Client: My target is a RING-type E3 ubiquitin transferase from land plants: MVKFRNQQSMVKFSVQPYSAVVPPSKRIRLEQTTETPSSPVAMISGDHSSHDRQFTATFDPDILDCNICMEPLSPPIFQCTNGHIACTECCVKMHGICPSCSKPVGKIRCLAIEKLIESLQMSCKHAEYGCTKVVSFTKKKNHEISCPFAPFMCPVASCGFSNLVSTFPLHFQEVHQVRTQEFSYGGWFTVMLAPSDMNVLLKADDMLFLLHYEKSTLGNIVYVTLFGATLQEDQYSYHLEVKNGKKRLSMEGVPRSILGEDSKHVTDFLMIPLRTYGLGDGRVQLELSFHHSGEPLPESC

My starting design is a 79-residue minibinder: SPPSSLAELFAETVERRARENPGLTIEEIKRLARRQRDFARRLGDPAADDLQELIFIAAMSRGDVAAYLRAMREFMRRR

Here is the predicted structure of the unmutated complex.
């Protein structure tokens, strides 16, 4: 069992929404297809001629990057007098001099490549994880940054597991001995925290949260993080409560993303004095409620 | 002002990708650095040596992208 300690080790988070699990999927293979739309019947008198055809081709996805800055090409695209390609930004940074041949670059647009790029439709790089989205080349990067099928890297240090968020309950149970507890938004539910517990996965619909239970000299600390992108943090809030008779402690917070760059900053937490709120066997009865606040804004003109 | 070197352009690209994609890995950084080094070598560009050092820094970072970014910035400043 991997245990998280409150003072000496933190779970290192390294999340990689890239295809590190299956690198060869970056290549686009040439495929000949016969599903090209056939001509309408109304063209029978010239029907032996080919009509609008779409080809599927496989090639290295890097082939349409700028060789100078390695960013995807986007119009306007320029060529030097020998035909070497550069994006607009690199033409400026190289002071109009092609690094390949020293000829001028930045005055001749490469309209053929621009037309090709504008017509390309590409699969998402996360298709191996189930994404069926087909996007234009120029929009591919923006989709892949926010793709719901991007794999998630396990936050446990030295684990290295990377897969869809939906596979993490089994992974955490099998490899880290962390149980998953399901809940519904808007209602209260109980989590029983044993003295040996360090984390509990909490699942609602297709979202995962990680409950942290850290030991400290002043009491035990509880807080919740989100298995999701940082921009999703504002869609959720949660409430924690512990009780003993008429005594109670409570906190309301926002679950910070487990992906957050500022992993060393303390988030909101509840400190629980065990003498007051622990059960006779050392367990803590924690009450939780989660709220999803992603309601649409009113329509605007 | 002089043209940006291929190593400077690499560093700018890595910084940009790190901001846009918090899941950027050392393996992807190494792939990009090797690609740019090989391009610089084909041109006979001395930036190839800087890019080889940036590959070495990535190997020494043991998967820690934040540590890599700090070391990369220091290397680019001092060269």
């Amino acid at each position: 069992m991997v245990k998280f300690r409150n003072q000496q080790s933190m779970v290192k988070f390294s999340v990689q929404p890239y295809s590190a699990v299956v690198p060869p999927s970056k290549r686009i293979r040439l495929e000949q297809t016969t599903e090209t739309p056939s001509s309408p019947v109304a063209m029978i008198s010239g029907d032996h001629s080919s009509h609008d055809r779409q080809f599927t081709a496989t090639f290295d996805p890097d082939i349409l990057d700028c060789n100078i800055c390695m960013e995807p090409l986007s119009p306007p695209i320029f060529q030097c007098t020998n035909g070497h390609i550069a994006c607009t930004e690199c033409c400026v940074k190289m002071h109009g001099i092609c690094p390949s041949c020293s000829k001028p670059v930045g005055k001749i647009r490469c309209l053929a490549i621009e037309k090709l790029i504008e017509s390309l439709q590409m699969s998402c790089k996360h298709a191996e994880y189930g994404c069926t989205k087909v996007v234009s080349f120029t929009k591919k990067k923006n989709h892949e940054i926010s793709c719901p099928f991007a794999p998630f890297m396990c936050p446990v240090a030295s684990c290295g597991f990377s897969n869809l968020v939906s596979t993490f309950p089994l992974h955490f149970q099998e490899v880290h001995q962390v149980r998953t507890q399901e809940f519904s938004y808007g209602g209260w539910f109980t989590v029983m925290l044993a003295p040996s517990d360090m984390n509990v996965l909490l699942k609602a619909d297709d979202m995962l949260f990680l409950l942290h239970y850290e030991k400290s000299t002043l009491g035990n600390i509880v807080y919740v993080t989100l298995f999701g992108a940082t921009l999703q943090e504002d869609q959720y809030s949660y409430h924690l409560e512990v009780k003993n008779g008429k005594k109670r402690l409570s906190m309301e917070g926002v679950p910070r993303s487990i992906l957050g760059e500022d992993s060393k900053h303390v988030t909101d937490f509840l400190m629980i004095p065990l003498r007051t709120y622990g059960l006779g066997d050392g367990r803590v009865q924690l009450e939780l409620s989660f709220h999803h606040s992603g309601e649409p804004l009113p329509e605007s003109c | 002002s002089p043209p940006s070197s291929l190593a400077e352009l690499f560093a700018e690209t890595v910084e940009r990708r790190a901001r846009e994609n918090p899941g950027l890995t050392i393996e992807e950084i190494k792939r990009l650095a090797r690609r740019q080094r090989d391009f610089a070598r084909r041109l006979g560009d001395p930036a190839a040596d800087d890019l080889q050092e940036l590959i070495f820094i990535a190997a020494m970072s043991r998967g820690d992208v934040a540590a890599y970014l700090r070391a990369m910035r220091e290397f680019m400043r001092r060269r």

What is the site like?

Consultant: Mostly loops, including the target's stretch from Asp65 to Glu71, with helical residues such as Lys93, Lys141 and Ile145. The structures and binding outcomes here are all computational predictions; none is measured. The starting design has no reliable placement on the target.

Client: The first trial swaps binder Pro3 to Ile and Phe10 to Trp. How does it fare?

Consultant: Neither the loop proline nor the first-helix phenylalanine has a known partner. The variant ranks worse and is dropped. It too lacks a dependable pose, so contacts cannot say why.

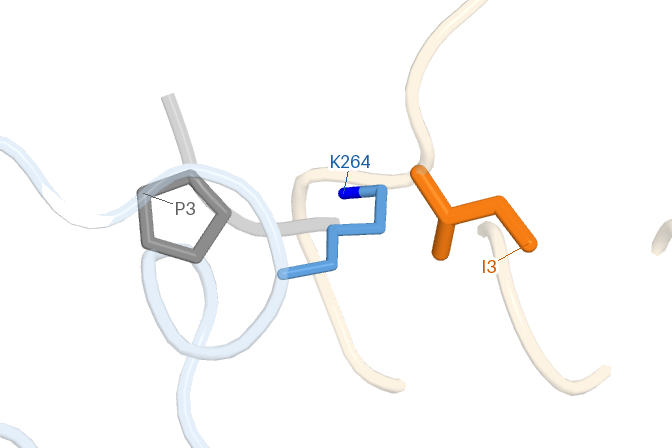
Pro3 to Ile near target Lys264, with the old side chain gray, the new one orange and target residues blue. The close-ups each come from a single predicted structure, whose polar contacts are dashed; the text counts only contacts that most of the models share.

Client: What about Ser1 to Asn with Arg35 to His?

Consultant: Ser1 starts the chain and Arg35 lies in the second helix, both without assignable contacts. The ranking is about the same, the placement is still uncertain, and the starting design stays.

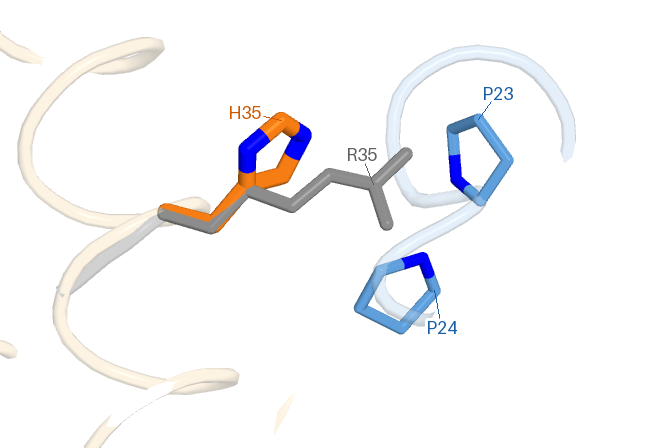
Arg35 to His, with target Pro23 and Pro24.

Client: And Pro3 to Gln with Arg35 to Met?

Consultant: Again, the old residues have no established partners. Predicted binding is essentially unchanged and no clear pose emerges, so neither swap is kept.

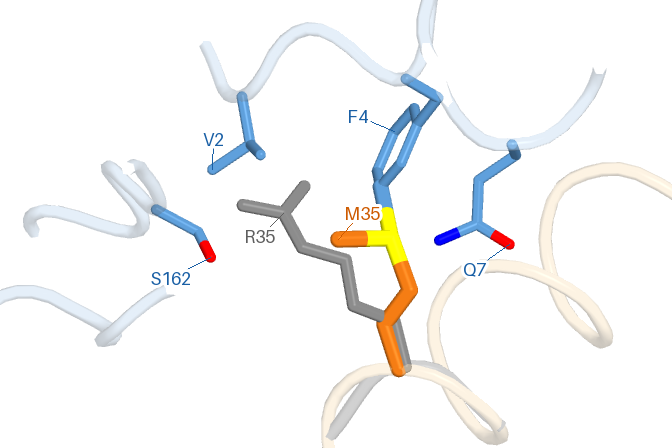
Arg35 to Met, with target Val2, Phe4, Gln7 and Ser162.

Client: Next come Pro2 to Lys, Phe10 to Tyr and Asn21 to Lys.

Consultant: Pro2 and Asn21 are loop residues and, like Phe10, have no trustworthy contacts. The calculation disfavors this set, which is discarded. With the binder still unplaced, the cause is unclear.

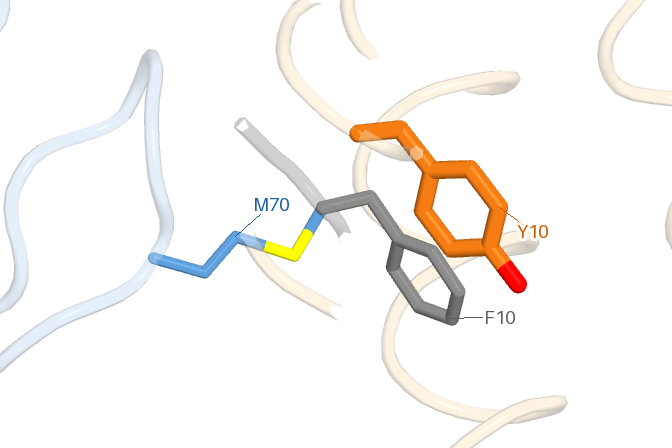
Phe10 to Tyr, with target Met70.

Client: What do Asn21 to Tyr and Leu43 to Ile do?

Consultant: Asn21 follows the first helix and Leu43 sits in the second, neither with a defined partner. This pair ranks better and becomes the best design so far. The binder now has a credible pose, with Tyr21 against target Glu144 and Ile145, and Ile43 against target Pro99 and Ser100. An aromatic ring and a branched hydrocarbon may anchor separate patches, though their shares cannot be separated.

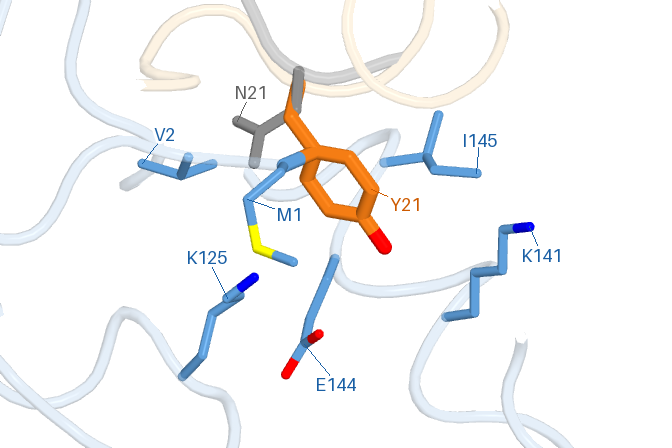
Asn21 to Tyr, with target residues including Lys125, Lys141, Glu144 and Ile145.

Client: From there, what about Tyr21 to Met, Glu27 to Gln and Leu32 to Met?

Consultant: Tyr21 rests on target Glu144 and Ile145. In the second helix, Leu32 lies against target Met70, while Glu27 has no lasting contact. Predicted affinity is far lower, and the swaps are dropped. The pose becomes unreliable, perhaps because flexible methionines replace the ring and the branched leucine poorly.

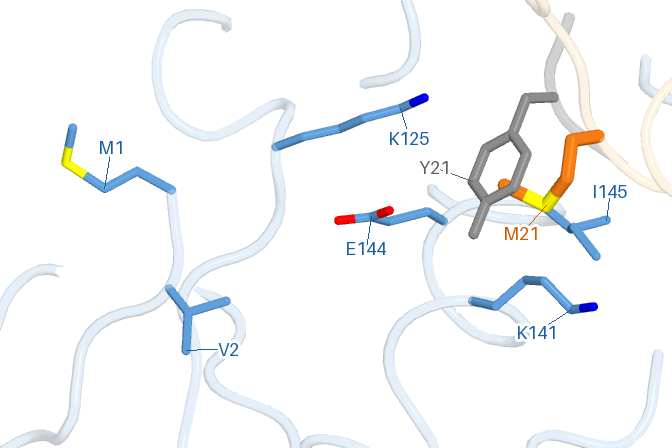
Tyr21 to Met, with target residues including Lys141, Glu144 and Ile145.

Client: How about Arg35 to Gln with Gln36 to Trp?

Consultant: Arg35 forms salt bridges with target Asp62 and Asp65 and touches Met70. Gln36 hydrogen-bonds to the backbone of target Ile68 and also meets Met70. The result ranks far worse, loses its defined placement and is set aside. Removing the charge beside two aspartates could be responsible, as could the bulky tryptophan. The earlier Arg35 swaps may have mattered little because that binder had no settled pose.

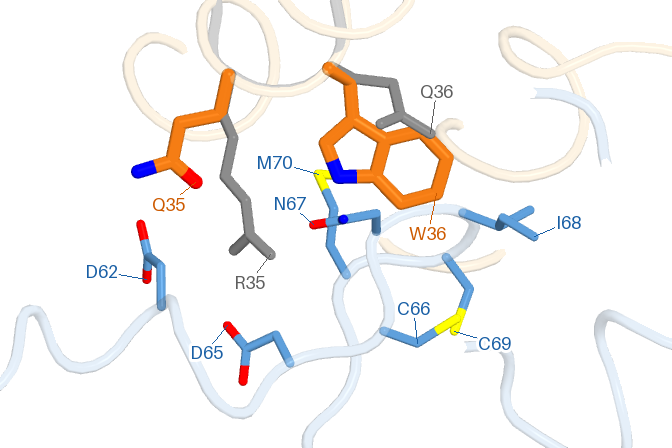
Arg35 to Gln and Gln36 to Trp, with target Asp62 and Asp65 through Met70.

Client: And Ser4 to Leu alone?

Consultant: Ser4, in the opening loop, makes a backbone-to-backbone hydrogen bond with target Lys93. Predicted binding is stronger, making this the best design so far. Leu4 keeps that bond and adds side-chain contact with Lys93, plausibly using the lysine's hydrocarbon stem. The pose also shifts, parting binder Phe10 from target Met70 and binder Val65 from target Met153, so the gain may not be purely local.

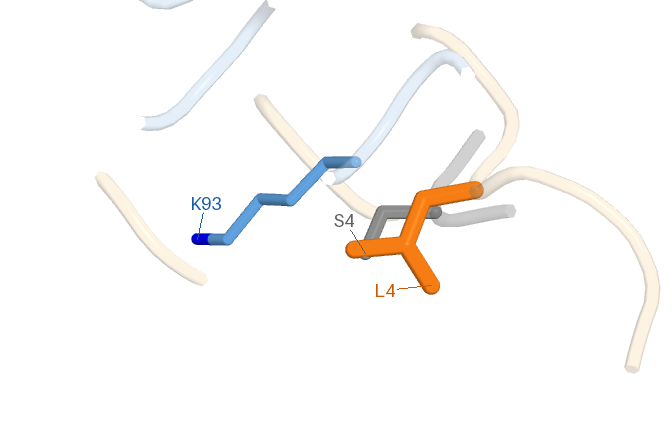
Ser4 to Leu, with target Lys93.

Client: What happens with Gln36 to Phe and Arg73 to Leu?

Consultant: Gln36 bonds to the target's Ile68 backbone and touches Met70; Arg73, in the fourth helix, only grazes target Glu261. The pair is disfavored by the calculation and not kept. Phe36 lies against target Cys69 and Met70 but cannot make the hydrogen bond, and Leu73 has no stable partner. Binder Leu9 and Thr13 gain packing, but Thr13 loses its bond to the target's Cys69 backbone and binder Arg16 its packing on target Glu71. The added packing apparently fails to repay these losses.

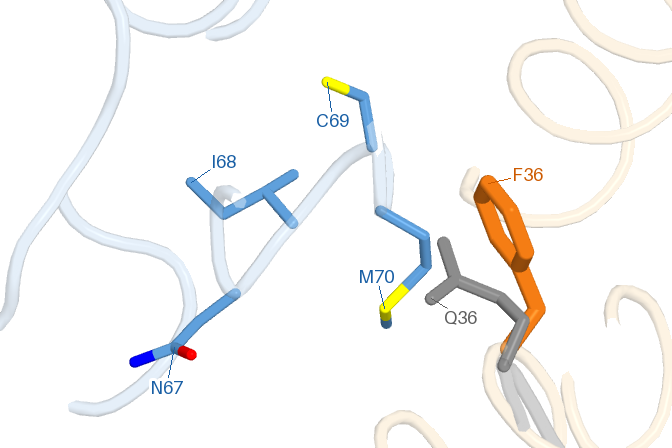
Gln36 to Phe, with target Asn67, Ile68, Cys69 and Met70.

Client: Now take Leu6 to Ala, Glu20 to Asn and Leu32 to Gln.

Consultant: In the first helix, Leu6 brushes target Ile68 and Glu20 pairs with target Lys141. Leu32 covers target Met70. Predicted binding is much weaker, so the best design so far stands. No dependable pose remains; the lost salt bridge and the two lost leucines are all plausible causes.

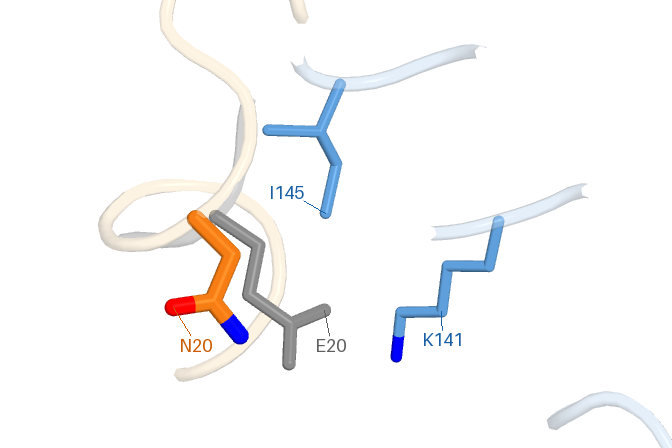
Glu20 to Asn, with target Lys141 and Ile145.

Client: What about Pro22 to Arg by itself?

Consultant: Binder Pro22, in the loop after the first helix, sits against target Leu259. The swap ranks far worse and is not adopted. The placement turns uncertain, possibly because this design relies on proline's rigidity or nonpolar contact.

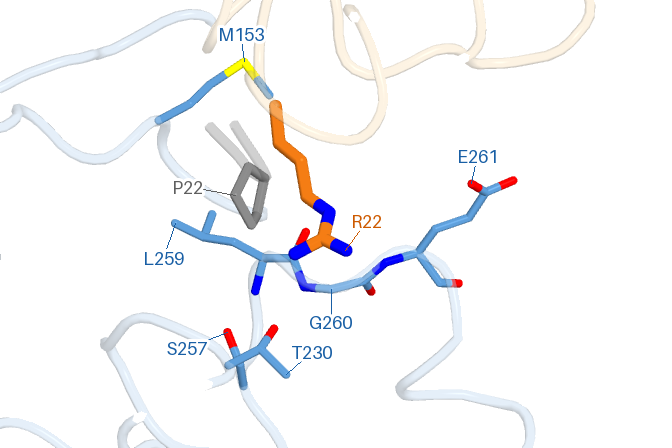
Pro22 to Arg, with target residues including Met153, Thr230 and Leu259.

Client: And Leu6 to Val, Arg17 to Pro and Glu20 to Val?

Consultant: Leu6 lightly contacts target Ile68, and Glu20 pairs with target Lys141. Arg17 forms a salt bridge with target Glu71 and a hydrogen bond to the Met70 backbone. The calculation strongly disfavors the set, and it is dropped. The model no longer settles on a pose. Both salt bridges become impossible, and proline probably disrupts the first helix.

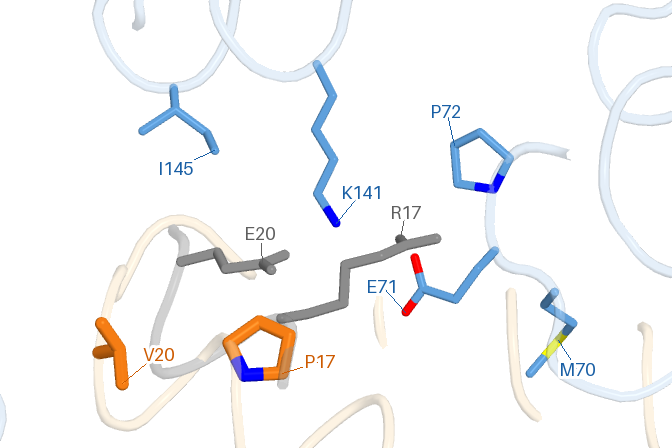
Arg17 to Pro and Glu20 to Val, with target Met70, Glu71, Pro72, Lys141 and Ile145.

Client: How does Arg77 to Ala do?

Consultant: Arg77, in the fourth helix, has no persistent target contact. Predicted affinity is about level, and the swap is not carried forward. Alanine finds no partner either, suggesting this position lies outside the interface.

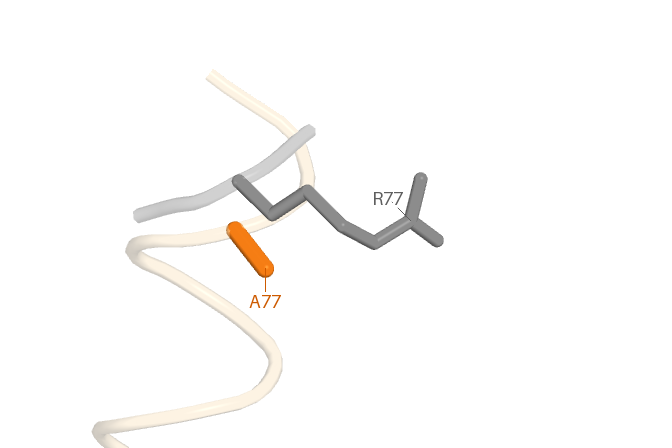
Arg77 to Ala, with no target residue close enough to draw.

Client: What about Pro22 to Arg together with Ala59 to Glu and Met76 to Leu?

Consultant: Pro22 touches target Leu259, while Ala59 in the third helix and Met76 in the fourth make no steady contact. The combination ranks better and is now the best design so far. In a shifted pose, Arg22 hydrogen-bonds to the backbone of target Ala150 and lies against Ala150, Phe152 and Gly228. Binder Arg19 gains backbone bonds to target Thr230 and Leu231, and Tyr21 reaches target Lys125.

Since Arg22 alone ranks far worse, one or both companion swaps must matter. Neither Glu59 nor Leu76 steadily touches the target, so contacts do not explain how; they may act through the binder's fold.

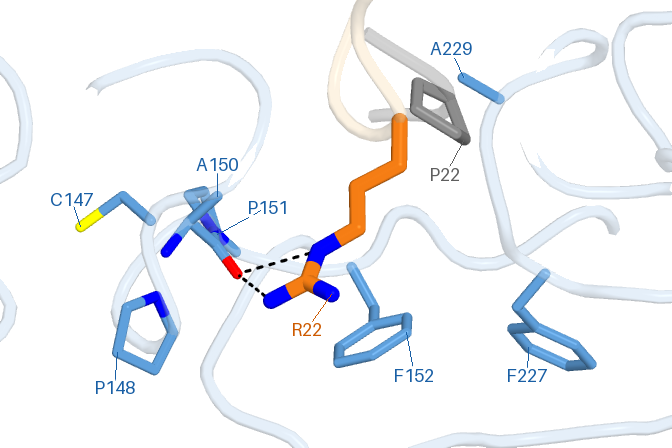
Pro22 to Arg, with target residues including Pro148, Ala150, Pro151 and Phe152.

Client: And Arg31 to Tyr?

Consultant: Arg31, in the second helix, forms a salt bridge with target Asp62. The variant ranks about the same, so arginine stays. Tyr31 rests on target Val22 instead, binder Arg73 gains a salt bridge with target Glu261, and binder Val65 loses its regained contact with target Met153. These changes may roughly cancel.

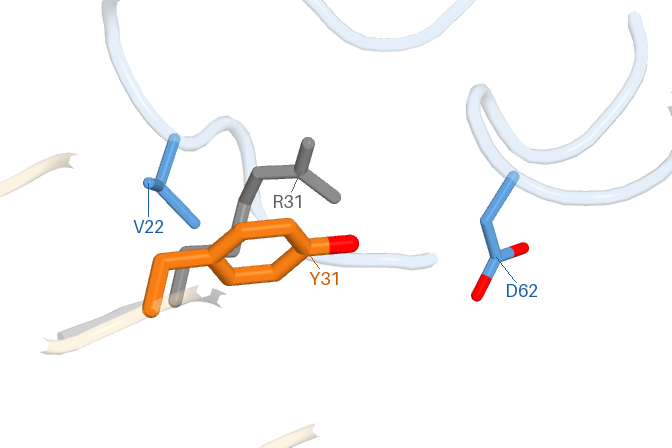
Arg31 to Tyr, with target Val22 and Asp62.

Client: Which design is best overall?

Consultant: The one carrying Ser4 to Leu, Asn21 to Tyr, Pro22 to Arg, Leu43 to Ile, Ala59 to Glu and Met76 to Leu. It ranks far better than the start, with a confidently predicted interface: SPPLSLAELFAETVERRAREYRGLTIEEIKRLARRQRDFARRIGDPAADDLQELIFIAEMSRGDVAAYLRAMREFLRRR

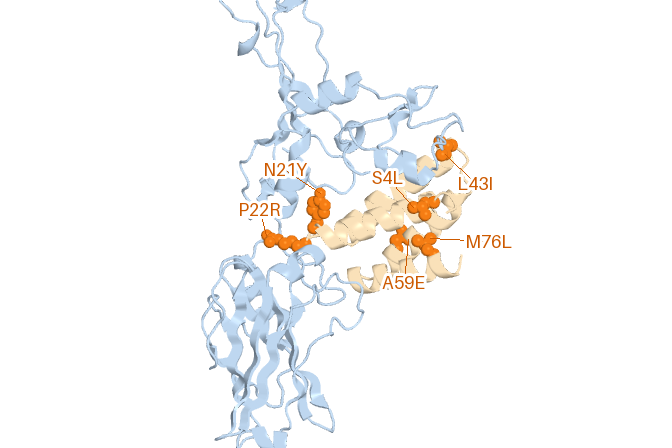
The final complex, with the target pale blue, the binder pale orange and side chains that differ from the start as orange spheres.

Client: So what does this target want from a binder?

Consultant: The predictions favor complementary charges along the first two helices: binder Arg16 and Arg17 at target Glu71, Arg35 at Asp62 and Asp65, Glu12 at Lys93, and Glu20 at Lys141. Arg31's salt bridge appears more replaceable. They also favor hydrogen-bond donors, here Thr13, Arg17 and Gln36, facing the target backbone from Ile68 to Met70.

For packing, they favor an aromatic Tyr21 at target Ile145, and branched nonpolar side chains in Leu32 at Met70 and Ile43 at Pro99. Leu4 helps when introduced, though its Lys93 contact is not evident in the final model. Arg22 at target Ala150 is favored only alongside Glu59 and Leu76.

The calculations argue against neutralizing positions 17, 20 or 35, putting proline in the first helix, or placing an aromatic ring at 36. Those warnings come from combined swaps, so each individual preference remains an inference.